# Recognizing a Weissella sigma-70 region 4 protein with an antibody Fv

A surface that mixes charged and nonpolar side chains poses a chemical problem: a binder must cover the greasy parts without leaving polar groups buried and unpaired. Here the target is an RNA polymerase sigma-70 region 4 domain-containing protein from Weissella, and the site is largely helical and rich in lysine. All structures and binding outcomes are computed, and none has been measured.

Target: MAISKIFYEYFSGRYSINLKLCDITLNRLNISDATASVYNELKELINRQSETIETTLKVFPKDNQDIITKSYGKDKLTADALAKMYNTTPNHINKVRQKFTQSYKKNGGDVTSHHDILAKLH

Starting Fv: VH: QVQLVQSGAEVKETGESLNISCKVSGNSFSGSNSSWVRQMPGNGLEWMGRIFDKDSETNYRPSFQGHVTISADKSTSTAYLQWRSLKASDTAMYYCARGFYYGSSSYSDNLIIIIWGQGTMVTVSS VL: EIVMTQSPLTLPVTPGAPASISCRSSQSLLGSDGDSILDWYLQKPGQSPQLLIYLASNLFSGVPDRFSGSGSGTDFTLKISRVEAEDVGVYYCMQNGEYLDFGQGTRLEIK

Computed backbone of the complex, before any changes:
């Protein structure tokens, strides 16, 4: 699982949707303890990953925060497109992305796949 | 948002033990470290040492080695600074501080210290 | 341990005037990525330190852009283009490596 998938899902808004779906599932009247445990685990994972993403962003220069947000946002802008927007090179954009990935890991970023959590329902 | 909340002010006598705390709220211990910084009355900032979240390894400024103990409790996300026997020269403000890494995994990776506790004033009378 | 030497130690400034604070390290702070591992903090009266600039020249989020940092290796400068009353306090440079070493501090005062 590439860490970049975590960033794509976070910055595209998928994590907000997934939290809402967890809440809907957890509020079902006849939910089993086993199912509730899996969805609570998923909520905790989403919250940990989200918090680490946001705290990691704090230490990036403002322009680099924008580069990261747009790289992984809904439009998934390419390094070439971002280089034109920020009057820089694609190599610089790729280095910003690499720094963010390494910083996320070093700050204890959880790399667990949501799919692996949900697979426990079987 | 991460906050550091320190234990309250202490008035102690020479020879007494003391344990002051720094609780991380909003984010558990997650790959950073906690530093302790002393500021004696009217003086500058002096780093004492740190404890790493990952392995609880400690790193002390040599002048503080053996005089203080830095520890942590991961289950409560709390770092501690401890004295077995206080000296009058321990009268100071004590800050805890934490940060986040910026950069690659190379040796030049930097922890950028952003978050400081409110401080714990320790007064030691002889 | 790296000795961090600040100059001046006291800096009286007229409101609206520029200010400049020097920091010199006893060893190069240049990292393998080319960044100089030198941060600047402000401690306002009665408050905890707060980050202003990191890695010599990066302005921390929320810090006014009248603050700037420059320098590389062993010689670093913090500048305030127009000093305001809220800028009063003690400014510290700090290196972060095997140890954390602070400069002596520069007390900025309004005269």
């Amino acid at each position: 699982m590439a860490i970049s998938k975590i960033f794509y899902e976070y910055f595209s808004g998928r994590y907000s949707i997934n939290l809402k779906l967890c809440d809907i599932t957890l509020n079902r009247l006849n939910i089993s303890d086993a199912t509730a445990s899996v969805y609570n685990e998923l909520k905790e994972l989403i919250n940990r990953q989200s918090e680490t993403i946001e705290t990691t962003l704090k230490v990036f220069p403002k322009d680099n925060q924008d580069i990261i947000t747009k790289s992984y946002g809904k439009d998934k802008l390419t390094a070439d497109a971002l280089a034109k927007m920020y009057n820089t090179t694609p190599n610089h954009i790729n280095k910003v992305r690499q720094k963010f990935t390494q910083s996320y890991k070093k700050n204890g970023g959880d790399v667990t796949s949501h799919h692996d959590i949900l697979a426990k329902l079987h | 948002q991460v906050q550091l909340v320190q234990s309250g002010a202490e008035v102690k006598e020479t020879g007494e033990s003391l344990n002051i705390s720094c609780k991380v709220s909003g984010n558990s211990f997650s790959g950073s470290n906690s530093s302790w910084v002393r500021q004696m009355p009217g003086n500058g900032l002096e780093w004492m040492g740190r404890i790493f979240d990952k392995d609880s390894e400690t790193n002390y400024r040599p002048s503080f080695q053996g005089h203080v103990t830095i520890s942590a409790d991961k289950s409560t996300s709390t770092a501690y600074l401890q004295w077995r026997s206080l000296k009058a020269s321990d009268t100071a403000m004590y800050y805890c501080a934490r940060g986040f890494y910026y950069g690659s995994s190379s040796y030049s990776d930097n922890l950028i210290i952003i978050i400081w506790g409110q401080g714990t004033m320790v007064t030691v009378s002889s | 341990e790296i000795v961090m030497t600040q100059s001046p130690l006291t800096l009286p400034v007229t409101p609206g005037a520029p200010a400049s604070i020097s920091c010199r390290s006893s060893q190069s702070l240049l990292g393998s990525d080319g960044d100089s591992i030198l941060d600047w903090y402000l401690q306002k009266p009665g408050q905890s330190p707060q980050l202003l600039i990191y890695l010599a020249s990066n302005l921390f989020s929320g810090v006014p852009d009248r603050f700037s940092g420059s320098g590389s290796g062993t010689d670093f400068t913090l500048k305030i283009s127009r000093v305001e009353a809220e800028d009063v306090g003690v400014y510290y440079c700090m290196q972060n490596g095997e140890y954390l070493d602070f400069g002596q501090g520069t007390r900025l005062e309004i005269k």

Numbering is sequential along each chain. HC and LC mark the binder's heavy and light chains, and unmarked residues belong to the target. Each candidate is compared with the parent sequence, the best design so far.

## Along CDR-H3

Substituting HC Phe100 to Tyr, HC Ser106 to Asp and LC Asp35 to Asn renders the binder more potent in the prediction. The new tyrosine rests against Thr55 and Asn107, as phenylalanine did, while the other two residues make no lasting contact. HC Ser28 gains a backbone hydrogen bond to Glu51, HC Asn27 reaches Arg48, and HC Ile114 reaches Lys58. No single substitution can be credited, and all three enter the parent sequence.

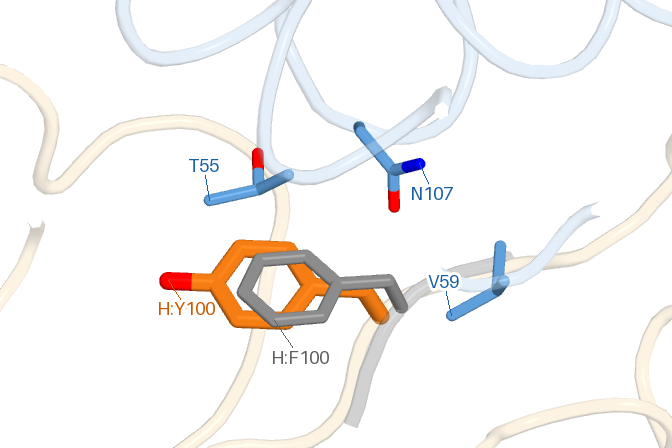
HC Phe100 to Tyr near Thr55, Val59 and Asn107, with the old side chain gray, the new one orange and target residues blue. The close-ups each come from a single predicted structure, whose polar contacts are dashed; a bond that most other predictions lack is treated as absent in the text.

After HC Ser104 to Asp and HC Tyr107 to Phe, the binder is predicted to hold the target more loosely. Aspartate lies against Gln102 as serine did, finding no salt bridge, and HC position 107 stays out of contact. LC Tyr54 loses its hydrogen bond to the Phe60 backbone, which may contribute. The parent stands.

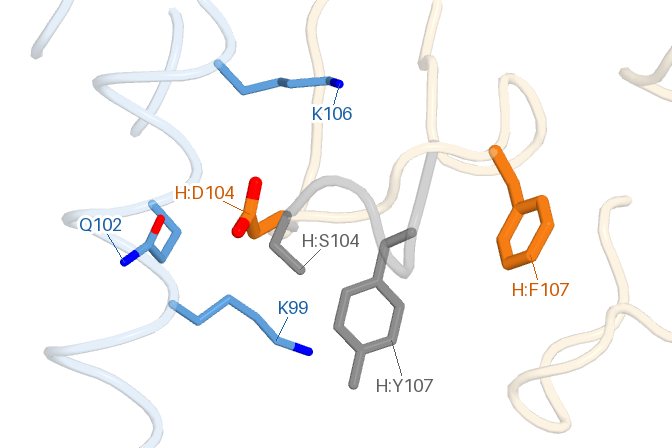
HC Ser104 to Asp and HC Tyr107 to Phe, with Lys99, Gln102 and Lys106.

## Around Val59, Phe60 and Pro61

The mutant with HC Ser28 to Thr, HC Tyr102 to Trp and LC Asn58 to Lys should bind far less avidly. In the parent, HC Tyr102 lies against Val59, Phe60, Pro61 and Lys99, a mostly nonpolar patch suited to an aromatic ring. Tryptophan may be too bulky there, but the candidate yields no reliable model of the complex.

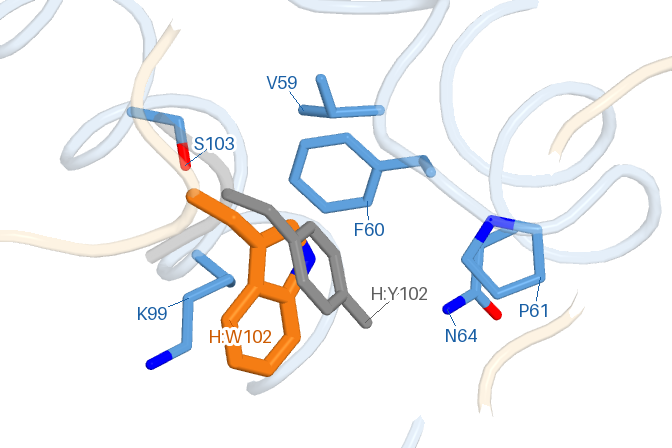
HC Tyr102 to Trp, with Val59, Phe60, Pro61 and Lys99.

For the binder carrying HC Gly31 to His, HC Tyr102 to Ile and HC Ser108 to Asp, computed association is strongly disfavored. Isoleucine lacks tyrosine's flat face and reach, and histidine adds bulk where glycine grazed Lys106, Asn107 and Gly108. Either might matter, since again no dependable binding arrangement emerges.

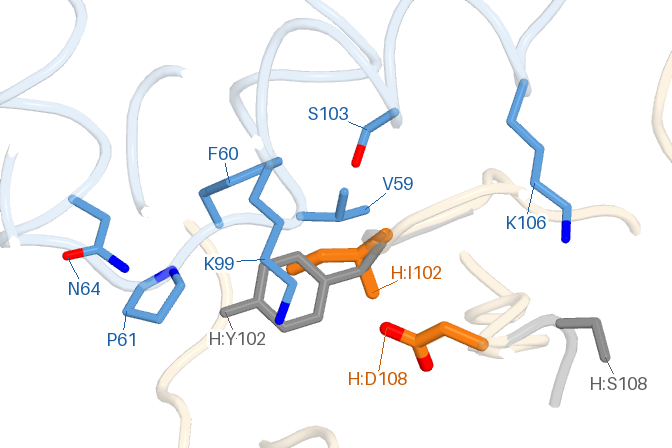
HC Tyr102 to Ile and HC Ser108 to Asp, with Val59, Phe60, Pro61 and Lys106.

The variant with HC Tyr101 to Ile, LC Tyr54 to Arg and LC Phe60 to Met seems, in the model, to bind much less strongly. Isoleucine keeps the backbone hydrogen bond to Asn107 but no longer nestles against it. Arginine still bonds to the target backbone, yet brings positive charge beside Lys58, which methionine now only brushes. A new salt bridge from LC Asp33 to Lys99 does not compensate.

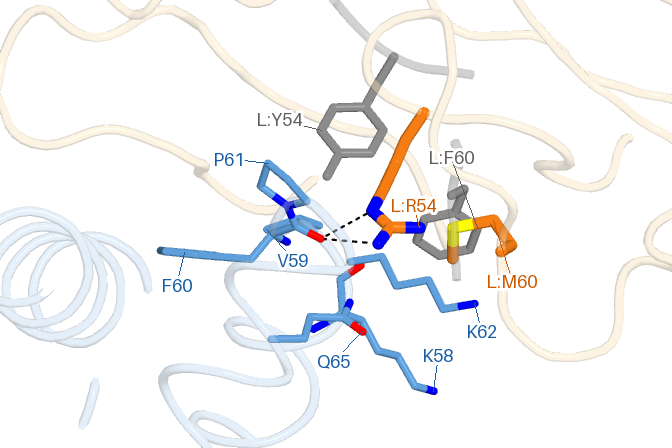
LC Tyr54 to Arg and LC Phe60 to Met, with Lys58, Val59 and Phe60.

Substituting HC Tyr100 to Phe, HC Ile114 to Leu and LC Phe60 to Asp renders the binder far less potent by prediction. Aspartate pairs with Lys58, but leucine gives up isoleucine's contacts with Lys58 and Val59, and HC position 100 loses Asn107. The exposed salt bridge may be poor payment for the lost packing.

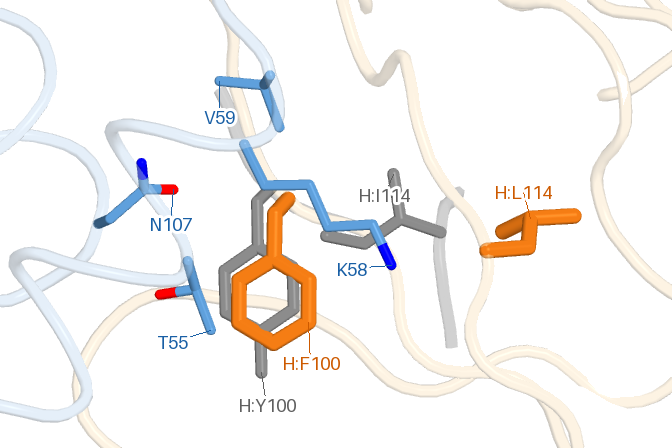
HC Tyr100 to Phe and HC Ile114 to Leu, with Thr55, Lys58, Val59 and Asn107.

After HC Tyr100 to Thr, HC Tyr102 to Phe and HC Gly103 to Thr, the binder is expected to hold on far more loosely. Threonine removes the ring that met Thr55 and Asn107, phenylalanine drops a hydroxyl, and the glycine bonded to Ser103 gains a side chain. With no trustworthy model, their effects cannot be separated.

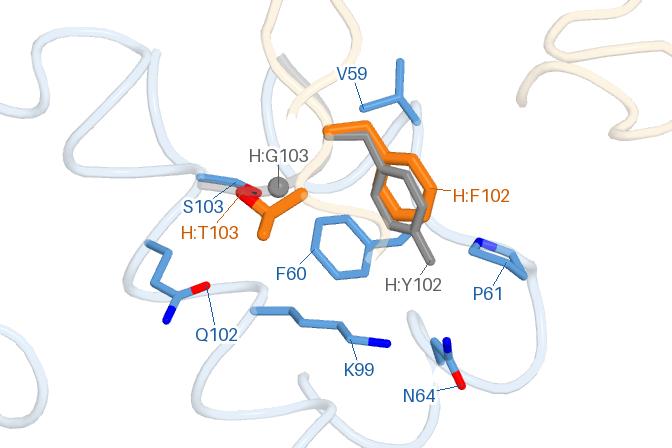
HC Tyr102 to Phe and HC Gly103 to Thr, with Val59, Phe60, Pro61 and Ser103.

The mutant with HC Tyr101 to Arg, HC Ser108 to Asp and HC Ile112 to Val should bind much less avidly. Arginine puts a cation where tyrosine lay against Lys106, and valine shortens a side chain that touched Val59. Repulsion and poorer packing are plausible, although the complex cannot be modelled with confidence.

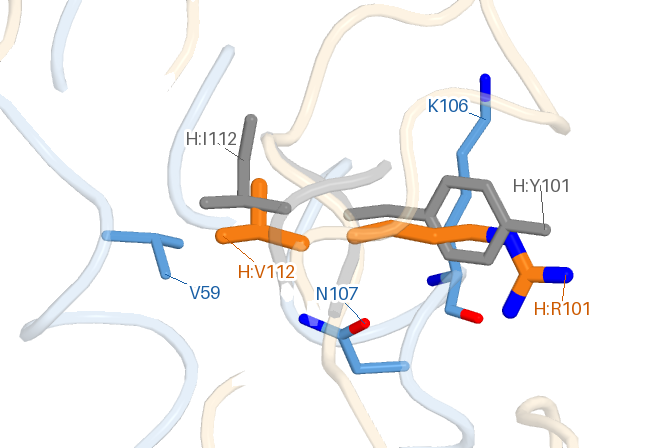
HC Tyr101 to Arg and HC Ile112 to Val, with Val59, Lys106 and Asn107.

## CDR-H1 and the light-chain edge

For the binder carrying HC Asn27 to Asp, HC Gly31 to Lys and HC Ile114 to Tyr, predicted association is disfavored. Tyrosine adds a hydrogen bond to the Thr55 backbone, and lysine settles against Asn107 and Gly108. However, aspartate abandons Asn47, Arg48 and Glu51, and HC Ser28 also lets go of Glu51. Repulsion between the carboxylates could explain this retreat.

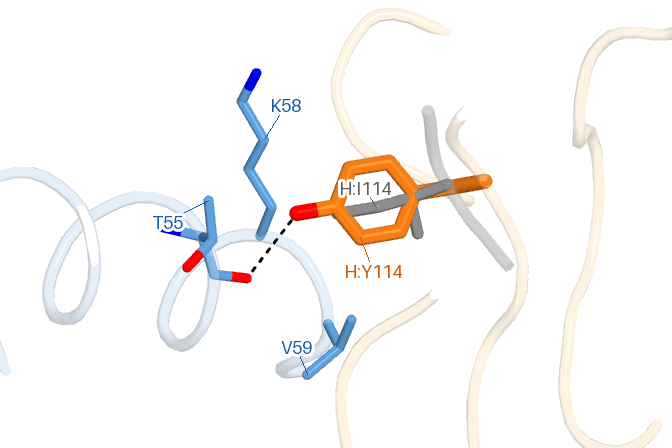
HC Ile114 to Tyr, with Thr55, Lys58 and Val59.

It seems from the model that the variant with HC Ser32 to Gly and LC Tyr54 to Met binds more strongly. Methionine preserves the nonpolar contact with Val59 while giving up tyrosine's hydrogen bonds to the target backbone. Glycine just reaches Asn107, perhaps because the loop relaxes, and LC Asp33 pairs with Lys99. This candidate becomes the parent sequence.

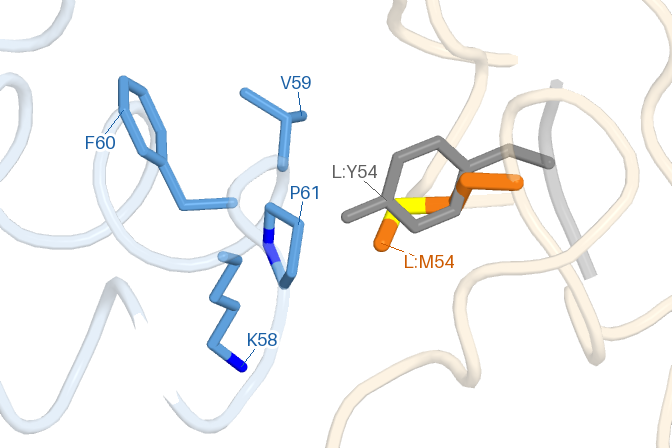
LC Tyr54 to Met, with Lys58, Val59, Phe60 and Pro61.

Substituting HC Gly103 to Arg and LC Asp33 to Ser lowers the binder's predicted potency. Arginine keeps the backbone bond to Ser103, reaches Lys99 and hydrogen-bonds to Gln102, while HC Asp109 pairs with Lys106. Yet Lys99 exchanges its LC Asp33 salt bridge for a positive neighbor, which may outweigh those gains. The parent is retained.

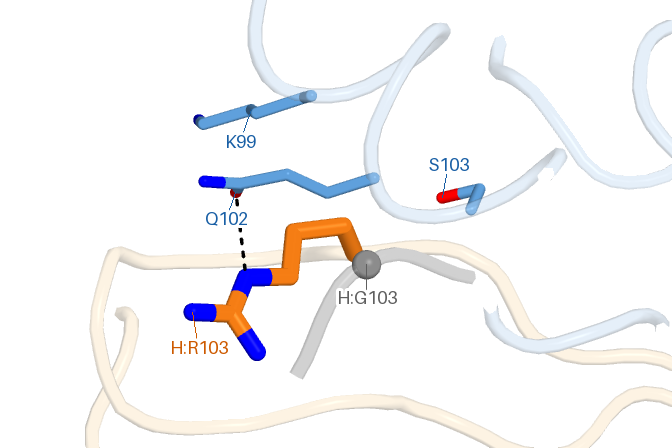
HC Gly103 to Arg, with Lys99, Gln102 and Ser103.

After LC Ile37 to Asn and LC Met54 to Tyr, the binder is modelled as holding on more loosely. Tyrosine restores a hydrogen bond to the Val59 backbone, but the LC Asp33 bridge to Lys99 disappears. LC position 37 makes no steady target contact, so any effect there is probably indirect, perhaps through the shape of CDR-L1.

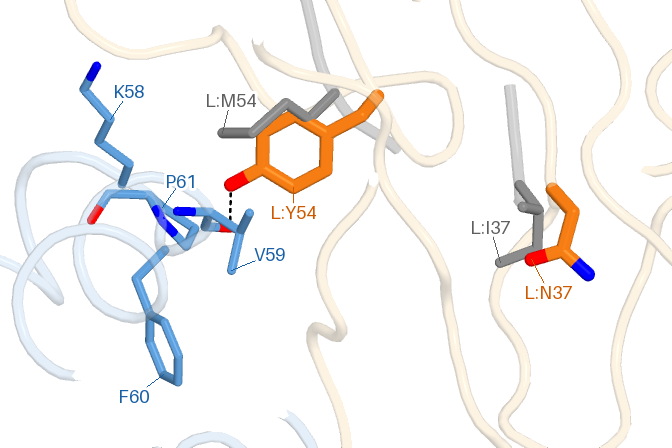
LC Met54 to Tyr and LC Ile37 to Asn, with Lys58, Val59, Phe60 and Pro61.

## The heavy-chain face around Lys106

The mutant with HC Asn27 to Thr, HC Tyr101 to Ser and LC Asn58 to Trp should bind far less avidly. Threonine hydrogen-bonds to Glu51 but leaves Arg48, and tryptophan meets Pro61 as asparagine did. Serine keeps the backbone bond to Asn107 without packing there. HC Tyr102 slips from Pro61 and HC Ile114 from Val59, suggesting a less well seated CDR-H3.

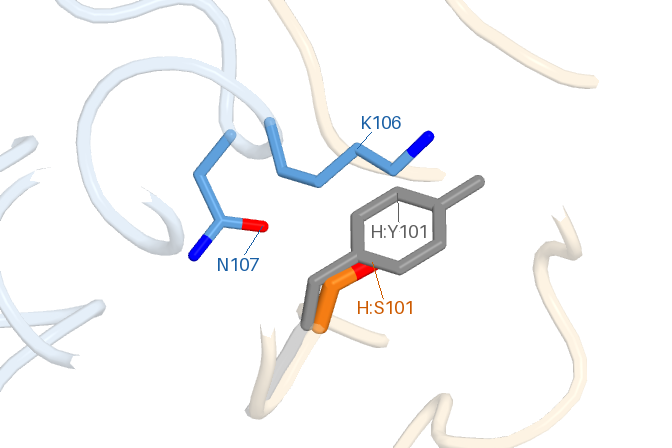
HC Tyr101 to Ser, with Lys106 and Asn107.

For the binder carrying HC Lys54 to Trp and HC Tyr102 to Met, computed association is heavily disfavored. HC position 54 has no stable contact before or after. Methionine retains Val59 and Phe60 but misses Pro61 and Lys99, so incomplete coverage of this patch is the likelier cause.

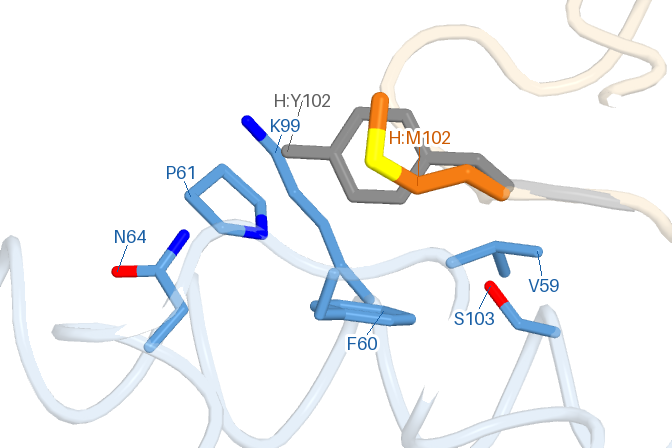
HC Tyr102 to Met, with Val59, Phe60, Pro61 and Lys99.

The variant with HC Tyr101 to His and LC Asn58 to Thr seems, by prediction, to bind much less strongly. Histidine keeps tyrosine's contacts with Lys106 and Asn107, and threonine still touches Pro61. The contacts leave this loss unexplained.

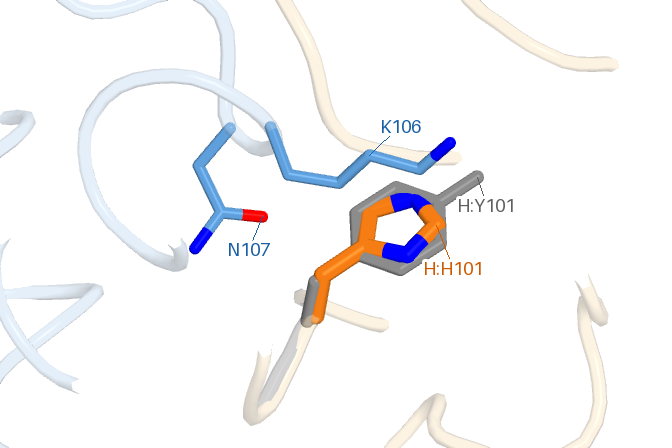
HC Tyr101 to His, with Lys106 and Asn107.

Substituting HC Phe52 to Tyr, HC Gly103 to Val and LC Met54 to Tyr renders the binder more potent in the prediction. HC Tyr52 lies against Lys106 and hydrogen-bonds to its backbone, where phenylalanine made no steady contact. Valine keeps the Ser103 bond and adds uncharged packing against Gln102, Ser103 and Lys106. LC Tyr54 bonds to Gln65 and the backbone of Lys58 and Phe60, while HC Asp109 pairs with Lys106. Together these gains appear to outweigh some lost packing on Lys58, Lys99 and Asn107, and all three substitutions are kept.

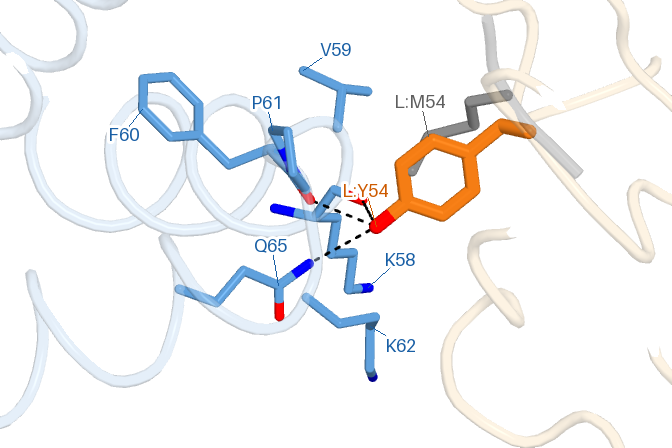
LC Met54 to Tyr, with Lys58, Val59, Phe60 and Gln65.

## What the site asks of a binder

That candidate is the best overall, with a confidently modelled interface and far better predicted binding than the starting Fv.

Final Fv: VH: QVQLVQSGAEVKETGESLNISCKVSGNSFSGGNSSWVRQMPGNGLEWMGRIYDKDSETNYRPSFQGHVTISADKSTSTAYLQWRSLKASDTAMYYCARGYYYVSSDYSDNLIIIIWGQGTMVTVSS VL: EIVMTQSPLTLPVTPGAPASISCRSSQSLLGSDGNSILDWYLQKPGQSPQLLIYLASNLFSGVPDRFSGSGSGTDFTLKISRVEAEDVGVYYCMQNGEYLDFGQGTRLEIK

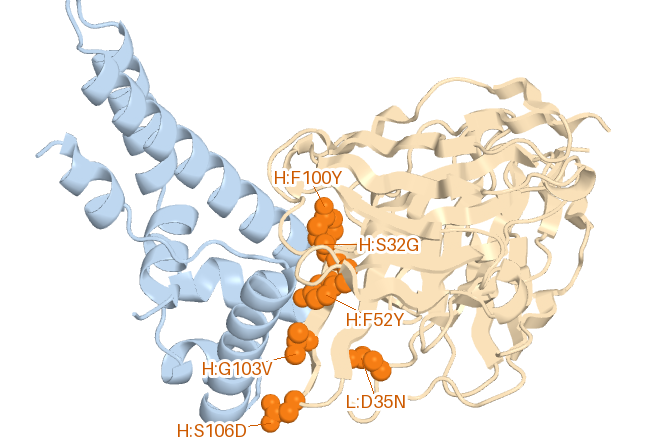
The final complex, with the target pale blue, the binder pale orange and side chains that differ from the start as orange spheres.

The predictions favor tyrosines at HC positions 100, 101 and 102, covering Thr55, Lys106 and the Val59 to Pro61 patch, respectively. Every candidate replacing one of them fares much worse, though always alongside other substitutions. HC Ile112 and LC Phe60 supply nonpolar contact with Val59 and Lys58. LC position 54 accepts tyrosine or methionine against Val59, depending on the accompanying changes.

Around Lys106, the favored combination is HC Tyr52 for a hydrogen bond, HC Val103 for compact packing and HC Asp109 for charge pairing. At Glu51, it is neutral HC Asn27 and HC Ser28, bonding through their backbones.

The predictions argue against placing cations beside the target's lysines, putting an acid beside Glu51, and trading established packing for an exposed salt bridge.